A minibinder against a Prevotella START-like domain-containing protein

The target is a START-like domain-containing protein from unclassified Prevotella.

Target sequence: MKKEKITIEHLLSSNSPSIIWDIVGTVHGWACWLADEVTQDQDEITFVWGKVWSHHEIRKAKLISCKNFNAIRIRWEDEEDLEAFVEIKMERTDLTGHYMLIITDFAEPNDMEQLENIWQDNLTRLHQATGL

Starting binder: DEEIEREIERELARLGLPREEGELNPLNRIPGRKTYVYRARDRRGLLNVFFHFRREGDDFVLREIEIRR

Structure prediction before any mutation:
């Protein structure tokens, strides 16, 4: 079944692109909020959730593109919809000079509520861990 | 949801595992998948029981129960 696109916007409490990008645009930074562990080997990125010694979920993605201080895009290796991806983008707002985090993701209609909850949980962790 | 947790409670009862003596935690980080982990300590040590659900149509269906000690 073809997936639908969702866009999530989150206003960031920082106007420092280097601080923001280090957290939202790097594999090291992703370990603060997207997963419990995130590692990279060439273009393969591995996400781990849960306790490493007892139970975890593991998901692998391919790095599709990365433009520093702008956007990083990945595609899950288990993804069957050729048009689906995950993108994390930072964009400066014209009005305040603060940055907006713009997240693009895809899910089947029946999974859309679950996906939205996952991203809200991720953004809660982002704020708790970094203040953003 | 409530229906998934009731199914897990039924499976725990069938396995002879008291729901109230363990922790049940969701690990729901992949759309279309739901995993719940029952964790308890008994005389034999730490017990983890994993309930792996997959979305099939409109419902999440239990596909695998994994027991680790």
């Amino acid at each position: 079944m073809k997936k639908e696109k969702i866009t999530i916007e989150h206003l960031l409490s920082s106007n420092s692109p280097s601080i923001i990008w280090d957290i939202v645009g790097t594999v090291h930074g992703w370990a603060c909020w997207l997963a419990d562990e995130v590692t990279q080997d060439q273009d393969e990125i591995t996400f781990v959730w849960g306790k490493v010694w007892s139970h975890h979920e593991i998901r692998k993605a391919k790095l599709i593109s990365c433009k520093n201080f702008n956007a990083i895009r990945i595609r899950w290796e288990d993804e069957e919809d050729l048009e689906a991806f995950v993108e994390i983008k930072m964009e400066r707002t014209d009005l305040t000079g603060h940055y907006m985090l713009i997240i693009t993701d895809f899910a089947e209609p029946n999974d859309m509520e679950q996906l939205e909850n996952i991203w809200q949980d991720n953004l809660t962790r982002l704020h708790q861990a970094t203040g953003l | 949801d409530e229906e998934i947790e009731r199914e897990i409670e039924r499976e725990l009862a069938r396995l002879g595992l008291p729901r109230e003596e363990g922790e049940l935690n969701p690990l729901n980080r992949i759309p279309g998948r739901k995993t719940y982990v029952y964790r308890a300590r008994d005389r034999r040590g730490l017990l983890n029981v994993f309930f792996h659900f997959r979305r099939e149509g409109d419902d999440f269906v239990l596909r695998e129960i994994e027991i680790r000690r």

Nothing here was measured: all structures and effects on binding are a model's predictions.

Trial 1. Binder Pro31, in a loop resting against the target's helical Leu115 and Ile118, changes to Lys. The variant's predicted affinity falls sharply. It has no reliable bound position, probably because a flexible, charged side chain suits this nonpolar spot poorly and no longer stiffens the loop.

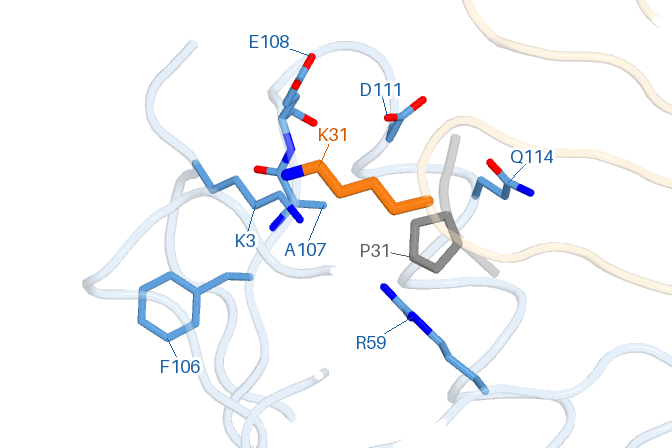
Pro31 (gray) to Lys (orange), overlaid on the earlier pose, with target residues including Glu108, Asp111 and Gln114 in blue. Only one of the repeated predictions is pictured each time, with dashes for its possible hydrogen bonds; the text goes by what most predictions agree on, which may be fewer bonds.

Trial 2. Binder Ile30 changes to Trp. This loop residue lies against target Arg59, and its backbone hydrogen-bonds to target Gln114. Against the working design, Trp30 likely loses heavily on binding. The binder cannot be placed with confidence, which suggests that the large ring does not fit.

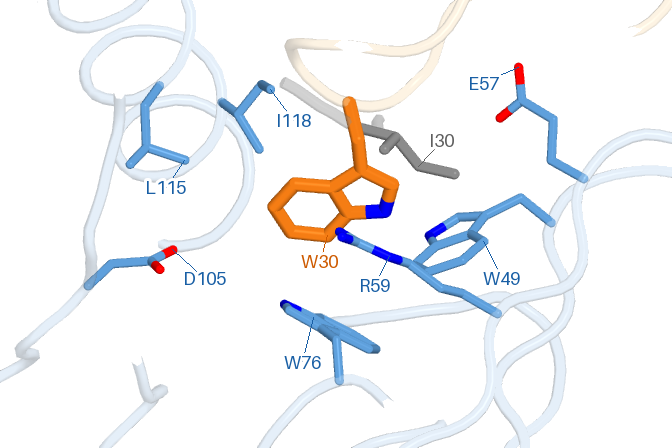
Ile30 to Trp, with target Trp49, Glu57 and Arg59.

Trial 3. Binder Leu27 changes to Ala and Asn48 to Asp. Leu27, on the first strand, contacts target Trp49, His56 and Glu57, while Asn48, on the third, grazes target Ser54. The variant shows essentially unchanged predicted binding. Ala27 only brushes Glu57, and Asp48 stays marginal. Binder Arg29 trades a hydrogen bond to the target Leu34 backbone for one from its own backbone to Glu57. The leucine's packing seems dispensable, or is compensated here.

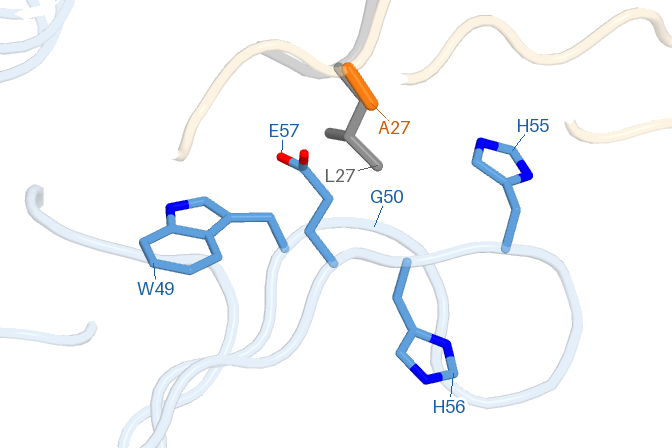
Leu27 to Ala, with target Trp49, His56 and Glu57.

Trial 4. Binder Phe50, on the third strand against target His55, changes to Tyr. Predicted affinity is maintained. Tyr50 lies against target His56 and hydrogen-bonds to the side chain and backbone of target Ser54. Those bonds may only repay the cost of taking the groups out of water. The starting sequence remains the working design.

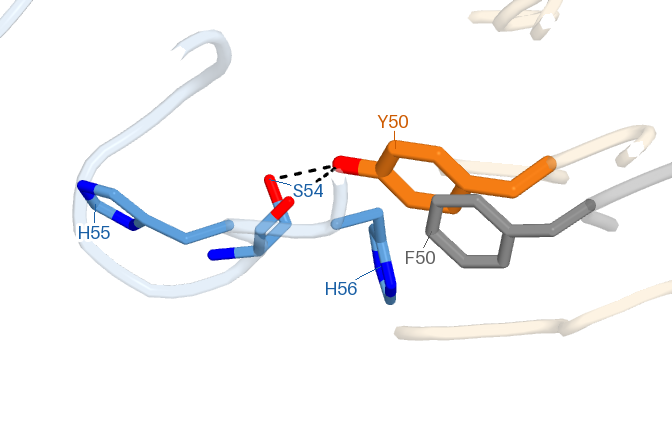
Phe50 to Tyr, with target Ser54, His55 and His56.

Trial 5. In the binder loop, Arg29 changes to Thr and Gly32 to Asn. Arg29 contacts target Trp49, hydrogen-bonds to target Asn122 and the Leu34 backbone, and sits near the like-charged target Arg125. The Gly32 backbone bonds to target Gln114. The pair likely loses by a wide margin on binding. No dependable complex emerges. The turn may need glycine's flexibility, though either substitution could be responsible.

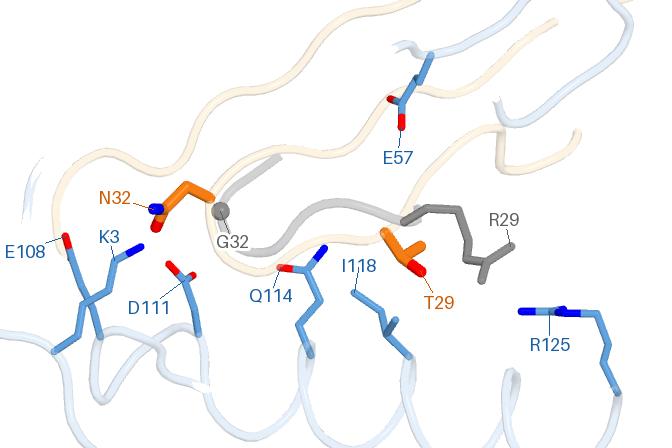
Arg29 to Thr and Gly32 to Asn, overlaid on the earlier pose, with target Gln114, Ile118 and Arg125.

Trial 6. Binder Arg29, between target Trp49 and Arg125, changes to Asn. The variant shows better predicted binding and becomes the working design. Asn29 stays against Trp49 and hydrogen-bonds to it and to target Glu57, which its backbone also engages. Binder Asn28 gains a bond to target Gln114, while binder Thr35 loses its bond to Glu57. The short, neutral amide plausibly helps by pairing with nearby groups and removing the repulsion from Arg125.

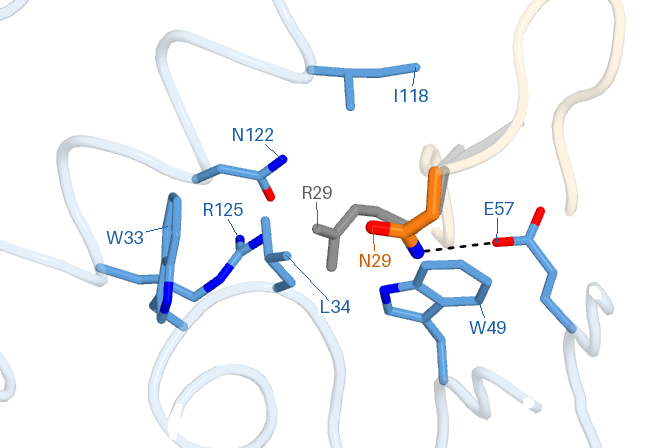
Arg29 to Asn, with target Trp49, Glu57, Asn122 and Arg125.

Trial 7. Binder Gly32 changes to Ala and Leu46 to Asn. The glycine backbone bonds to target Asp111 and Gln114, and Leu46, on the third strand, leans on target Trp53. Predicted affinity drops steeply. The binder has no credible placement. Even a methyl group may crowd the turn, but the loss of leucine's nonpolar contact could also contribute.

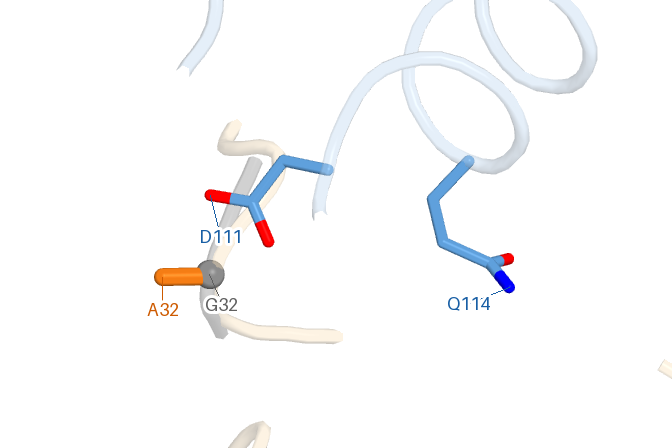
Gly32 to Ala, with target Asp111 and Gln114.

Trial 8. Binder Arg39, on the second strand against target Trp53, changes to Phe, and Phe50, against target His56, changes to Thr. Against the working design, the pair likely wins on binding, and both are carried forward. Phe39 keeps the Trp53 contact and Thr50 hydrogen-bonds to His56. Binder Thr35 regains target Glu57 and Val37 meets His56, although binder Pro31 leaves target Ile118 and Gly57 loses its bond to target Asn110. An aromatic partner for tryptophan and a smaller residue that lets the strands approach are both plausible gains, but neither is isolated.

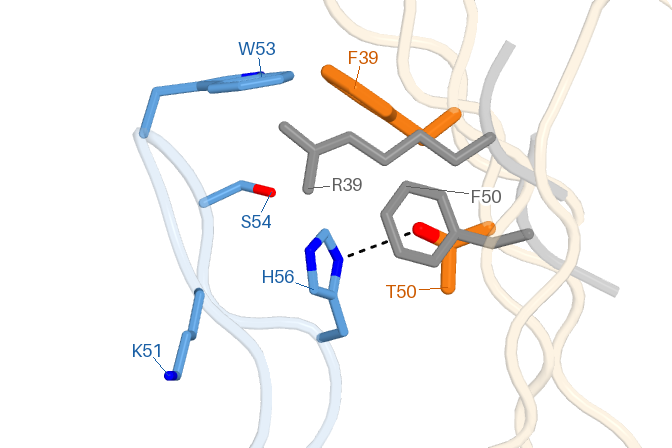
Arg39 to Phe and Phe50 to Thr, with target Lys51, Trp53 and His56.

Trial 9. Binder Ile30 changes to Val and His52 to Asn. Ile30 now spans target Trp49 and Arg59, while His52, on the third strand, only skims target His56. The variant shows poorer predicted binding. Val30 keeps Arg59 and the backbone bond to target Gln114 but no longer reaches Trp49, which binder Leu27 picks up. Asn52 makes no lasting contact, and binder Asn48 and Thr50 lose target Trp53 and His56, respectively. Valine may underfill the site, though Asn52 may share the blame.

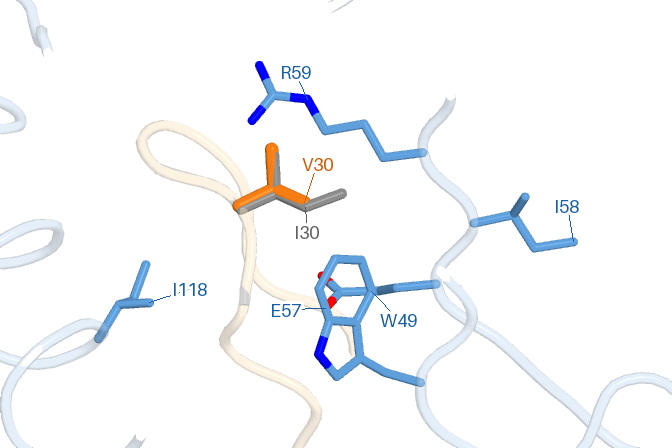
Ile30 to Val, with target Trp49, Glu57 and Arg59.

Trial 10. Binder Val37, on the second strand against target His56, changes to Leu, and Leu46, against target Trp53, changes to Met. Predicted affinity holds about level, and neither is kept. Leu37 just reaches target His55, Met46 has no consistent partner, and binder Asn48 loses Trp53 and His56. These contacts appear to contribute little.

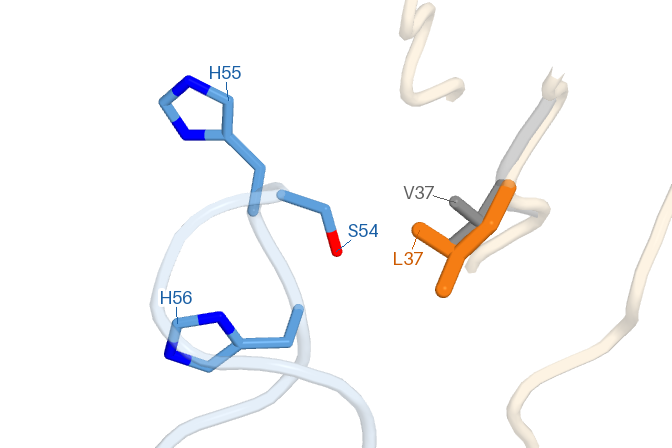
Val37 to Leu, with target Ser54, His55 and His56.

Trial 11. Binder Arg55 changes to Thr and Arg69 to Met. Arg55, on the third strand, forms salt bridges with target Glu108 and Asp111 and lies along Asn110. The terminal Arg69 grazes target Trp53. The pair likely loses on binding. Thr55 has only a hydrogen bond to Asp111, Met69 makes no stable contact, and binder Leu46 leaves Trp53. Losing a long, positive side chain at an acidic patch is the likeliest cause.

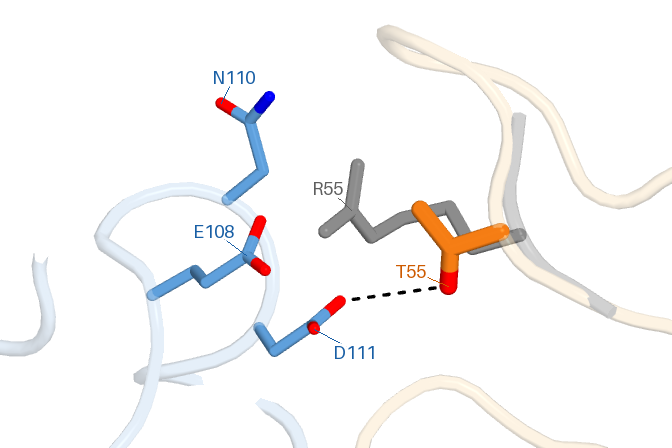
Arg55 to Thr, with target Glu108, Asn110 and Asp111.

Trial 12. Binder Ile30 and Gly32 both change to Arg. Both backbones bond to target Gln114, and the isoleucine sits against target Trp49 and Arg59. The variant shows much poorer predicted binding. The model finds no convincing arrangement. Arg30 would bring positive charge beside Arg59, and Arg32 would add bulk to the turn, so either could disrupt the fit.

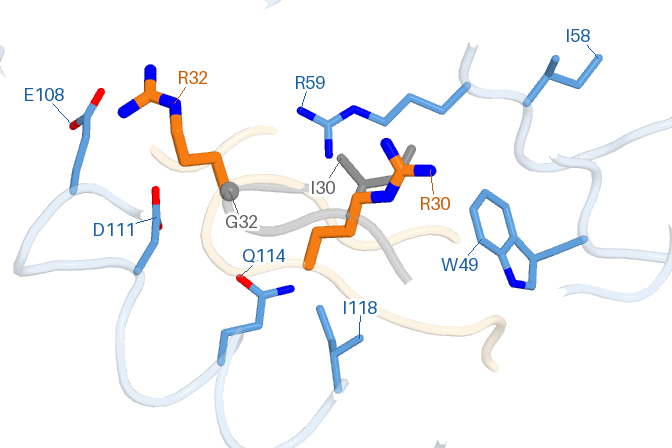
Ile30 and Gly32 to Arg, overlaid on the earlier pose, with target Trp49, Arg59 and Gln114.

Trial 13. Binder Ile30, against target Trp49 and Arg59, changes to Glu, and Thr50, bonded to target His56, changes to Tyr. Predicted affinity decreases greatly. Glu30 forms a salt bridge with Arg59 but loses Trp49 and approaches the like-charged target Asp78. Tyr50 meets target His55 and the Ser54 backbone. The binder shifts, breaking its Arg33 salt bridge to Asp78, its Asn29 bond to target Glu57 and its Val37 contact with His56. The new ion pair apparently cannot repay this disruption, to which either substitution may contribute.

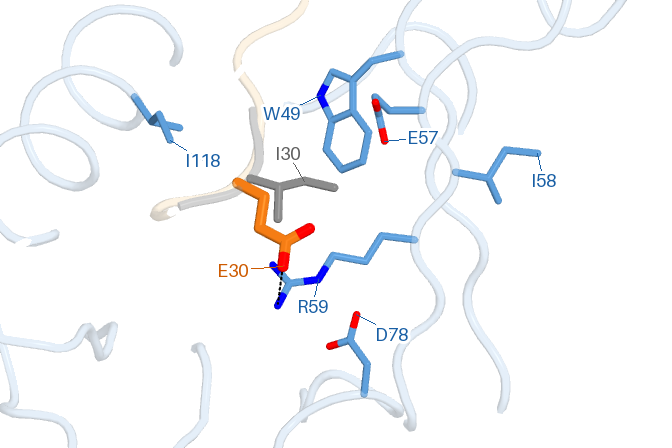
Ile30 to Glu, with target Trp49, Arg59 and Asp78.

Trial 14. Binder Pro31, against target Leu115, changes to Tyr, and Gly32, whose backbone bonds to target Gln114, changes to Ala. Against the working design, the pair likely loses badly on binding. How it would dock is left uncertain. Replacing both proline and glycine probably distorts the turn that meets the target helix.

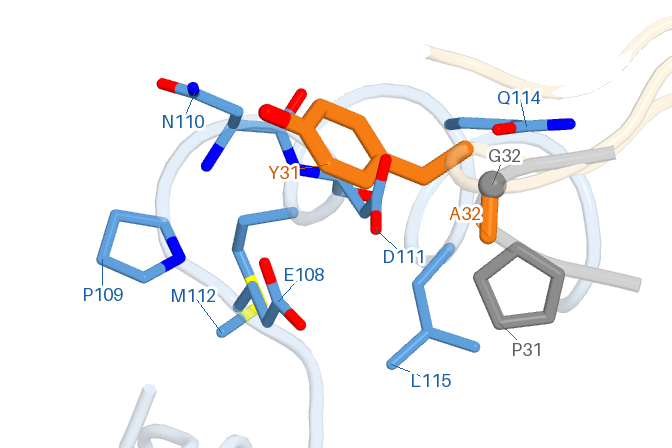
Pro31 to Tyr and Gly32 to Ala, overlaid on the earlier pose, with target Asp111, Gln114 and Leu115.

Trial 15. Binder Asn29, bonded to target Trp49 and Glu57, changes back to Arg. Binder Asn48, which touches target Trp53 and bonds to His56, changes to Glu. The variant shows about the same predicted binding and is not kept. Arg29 resumes its original contacts, again near target Arg125. Glu48 keeps both partners and adds a bond to target Ser54. Binder Arg33 gains a salt bridge to Glu57, while Ile30 loses target Gln114 and Arg55 loses target Glu108. Given trial 6, Glu48 may offset a cost of Arg29, or the advantage of Asn may depend on its surroundings.

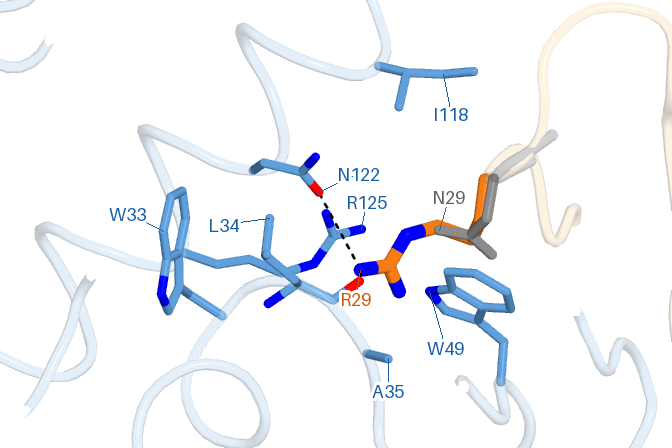
Asn29 to Arg, with target Leu34, Trp49, Asn122 and Arg125.

Trial 16. The same binder residues change, Asn29 to Pro and Asn48 to Met. The former hydrogen-bonds to target Trp49 and Glu57, the latter to target His56. Predicted affinity decreases. Pro29 rests against Trp49 and Glu57, and Met48 against target Trp53 and His56, but neither forms hydrogen bonds. Binder Asn28 also loses its bond to target Gln114. Nonpolar contact alone seems a poor replacement for at least one of these amides.

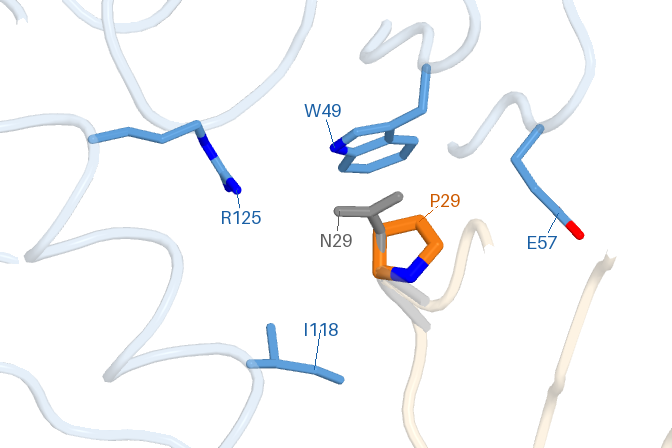
Asn29 to Pro, with target Trp49, Glu57 and Ile118.

Trial 17. Binder Lys34, on the second strand and just within reach of target Gln114, changes to Leu. Binder Arg68, on the fourth strand and brushing target Trp53 and Ser54, changes to Gln. The pair likely wins on binding and enters the working design. Gln68 hydrogen-bonds to Ser54, while Leu34 only skims target Glu57 and Gln114. Binder Phe39 gains target Val52, and Arg55 trades its Glu108 salt bridge for a bond to the target Asn110 backbone. Binder Asn48 loses its bond to target His56. The Gln68 bond may help, but these small exchanges do not clearly explain the gain.

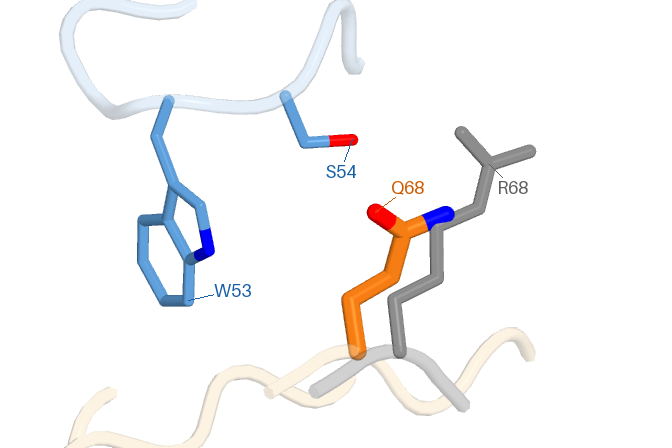
Arg68 to Gln, with target Trp53 and Ser54.

Trial 18. Binder Ile30, against target Trp49 and Arg59, changes to Phe, and Phe39, against target Val52, changes to Pro. The variant shows far poorer predicted binding. Phe30 keeps the isoleucine's contacts and adds target Glu57. Pro39 has no persistent contact, and binder Gln68 loses target Ser54. Proline probably disturbs the strand, although strain from the larger residue at 30 cannot be excluded.

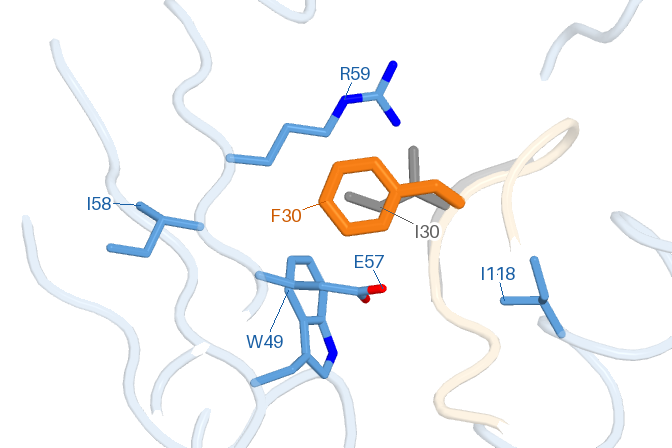
Ile30 to Phe, with target Trp49, Glu57 and Arg59.

Trial 19. Binder Asn29, bonded to target Trp49 and Glu57, and Gly32, bonded through its backbone to target Gln114, both change to Trp. Predicted affinity falls drastically. No trustworthy binding mode remains, probably because the loop has no room for one or both rings.

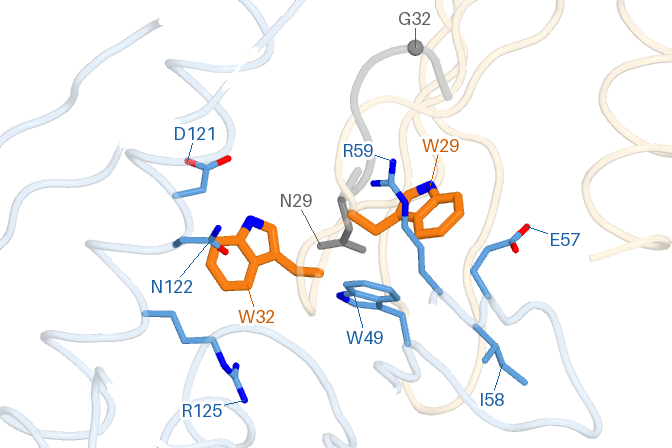
Asn29 and Gly32 to Trp, with target Trp49, Glu57, Arg59 and Arg125.

The best design is that of trial 17, carrying Arg29 to Asn, Lys34 to Leu, Arg39 to Phe, Phe50 to Thr and Arg68 to Gln. It is predicted to bind far better than the start, with a confidently modelled interface.

Final binder: DEEIEREIERELARLGLPREEGELNPLNNIPGRLTYVYFARDRRGLLNVTFHFRREGDDFVLREIEIQR

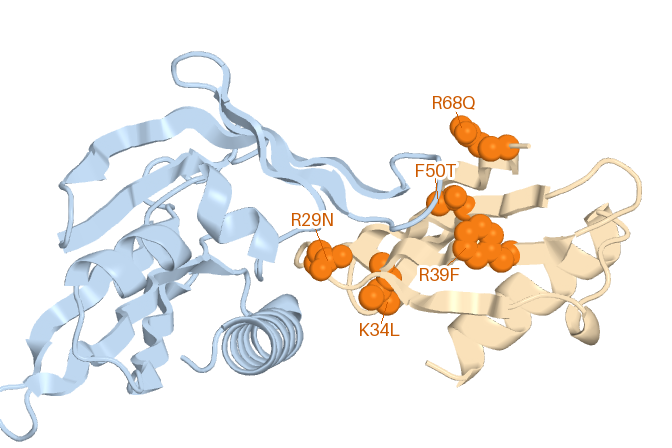
The final complex, with the target pale blue, the binder pale orange and side chains that differ from the start as orange spheres.

The predictions favor a binder whose loop at 29 to 33 fits closely between the target's Trp49, Glu57 and Arg59 and its helix at Gln114 and Leu115. They favor a small hydrogen-bonding amide at 29, a medium nonpolar side chain such as Ile at 30, Pro at 31 and Gly at 32. Backbone bonds to target Gln114 anchor this loop, and binder Arg33 pairs with target Asp78. Every variant that replaces Ile30, Pro31 or Gly32 is predicted to bind worse, though only Trp30 and Lys31 are tested alone.

On the binder's strands, the predictions favor Arg55 facing target Asn110 and Asp111. They also favor two pairs whose members are not separated: aromatic Phe39 by target Val52 and Trp53 with small, polar Thr50 at target His56, and Leu34 with a neutral Gln68 at target Ser54. Binder positions 27, 37, 46 and 48 tolerate some change. The things to avoid are bulk or charge at 30 and 31, any side chain at 32, proline within the second strand and loss of the positive charge at 55.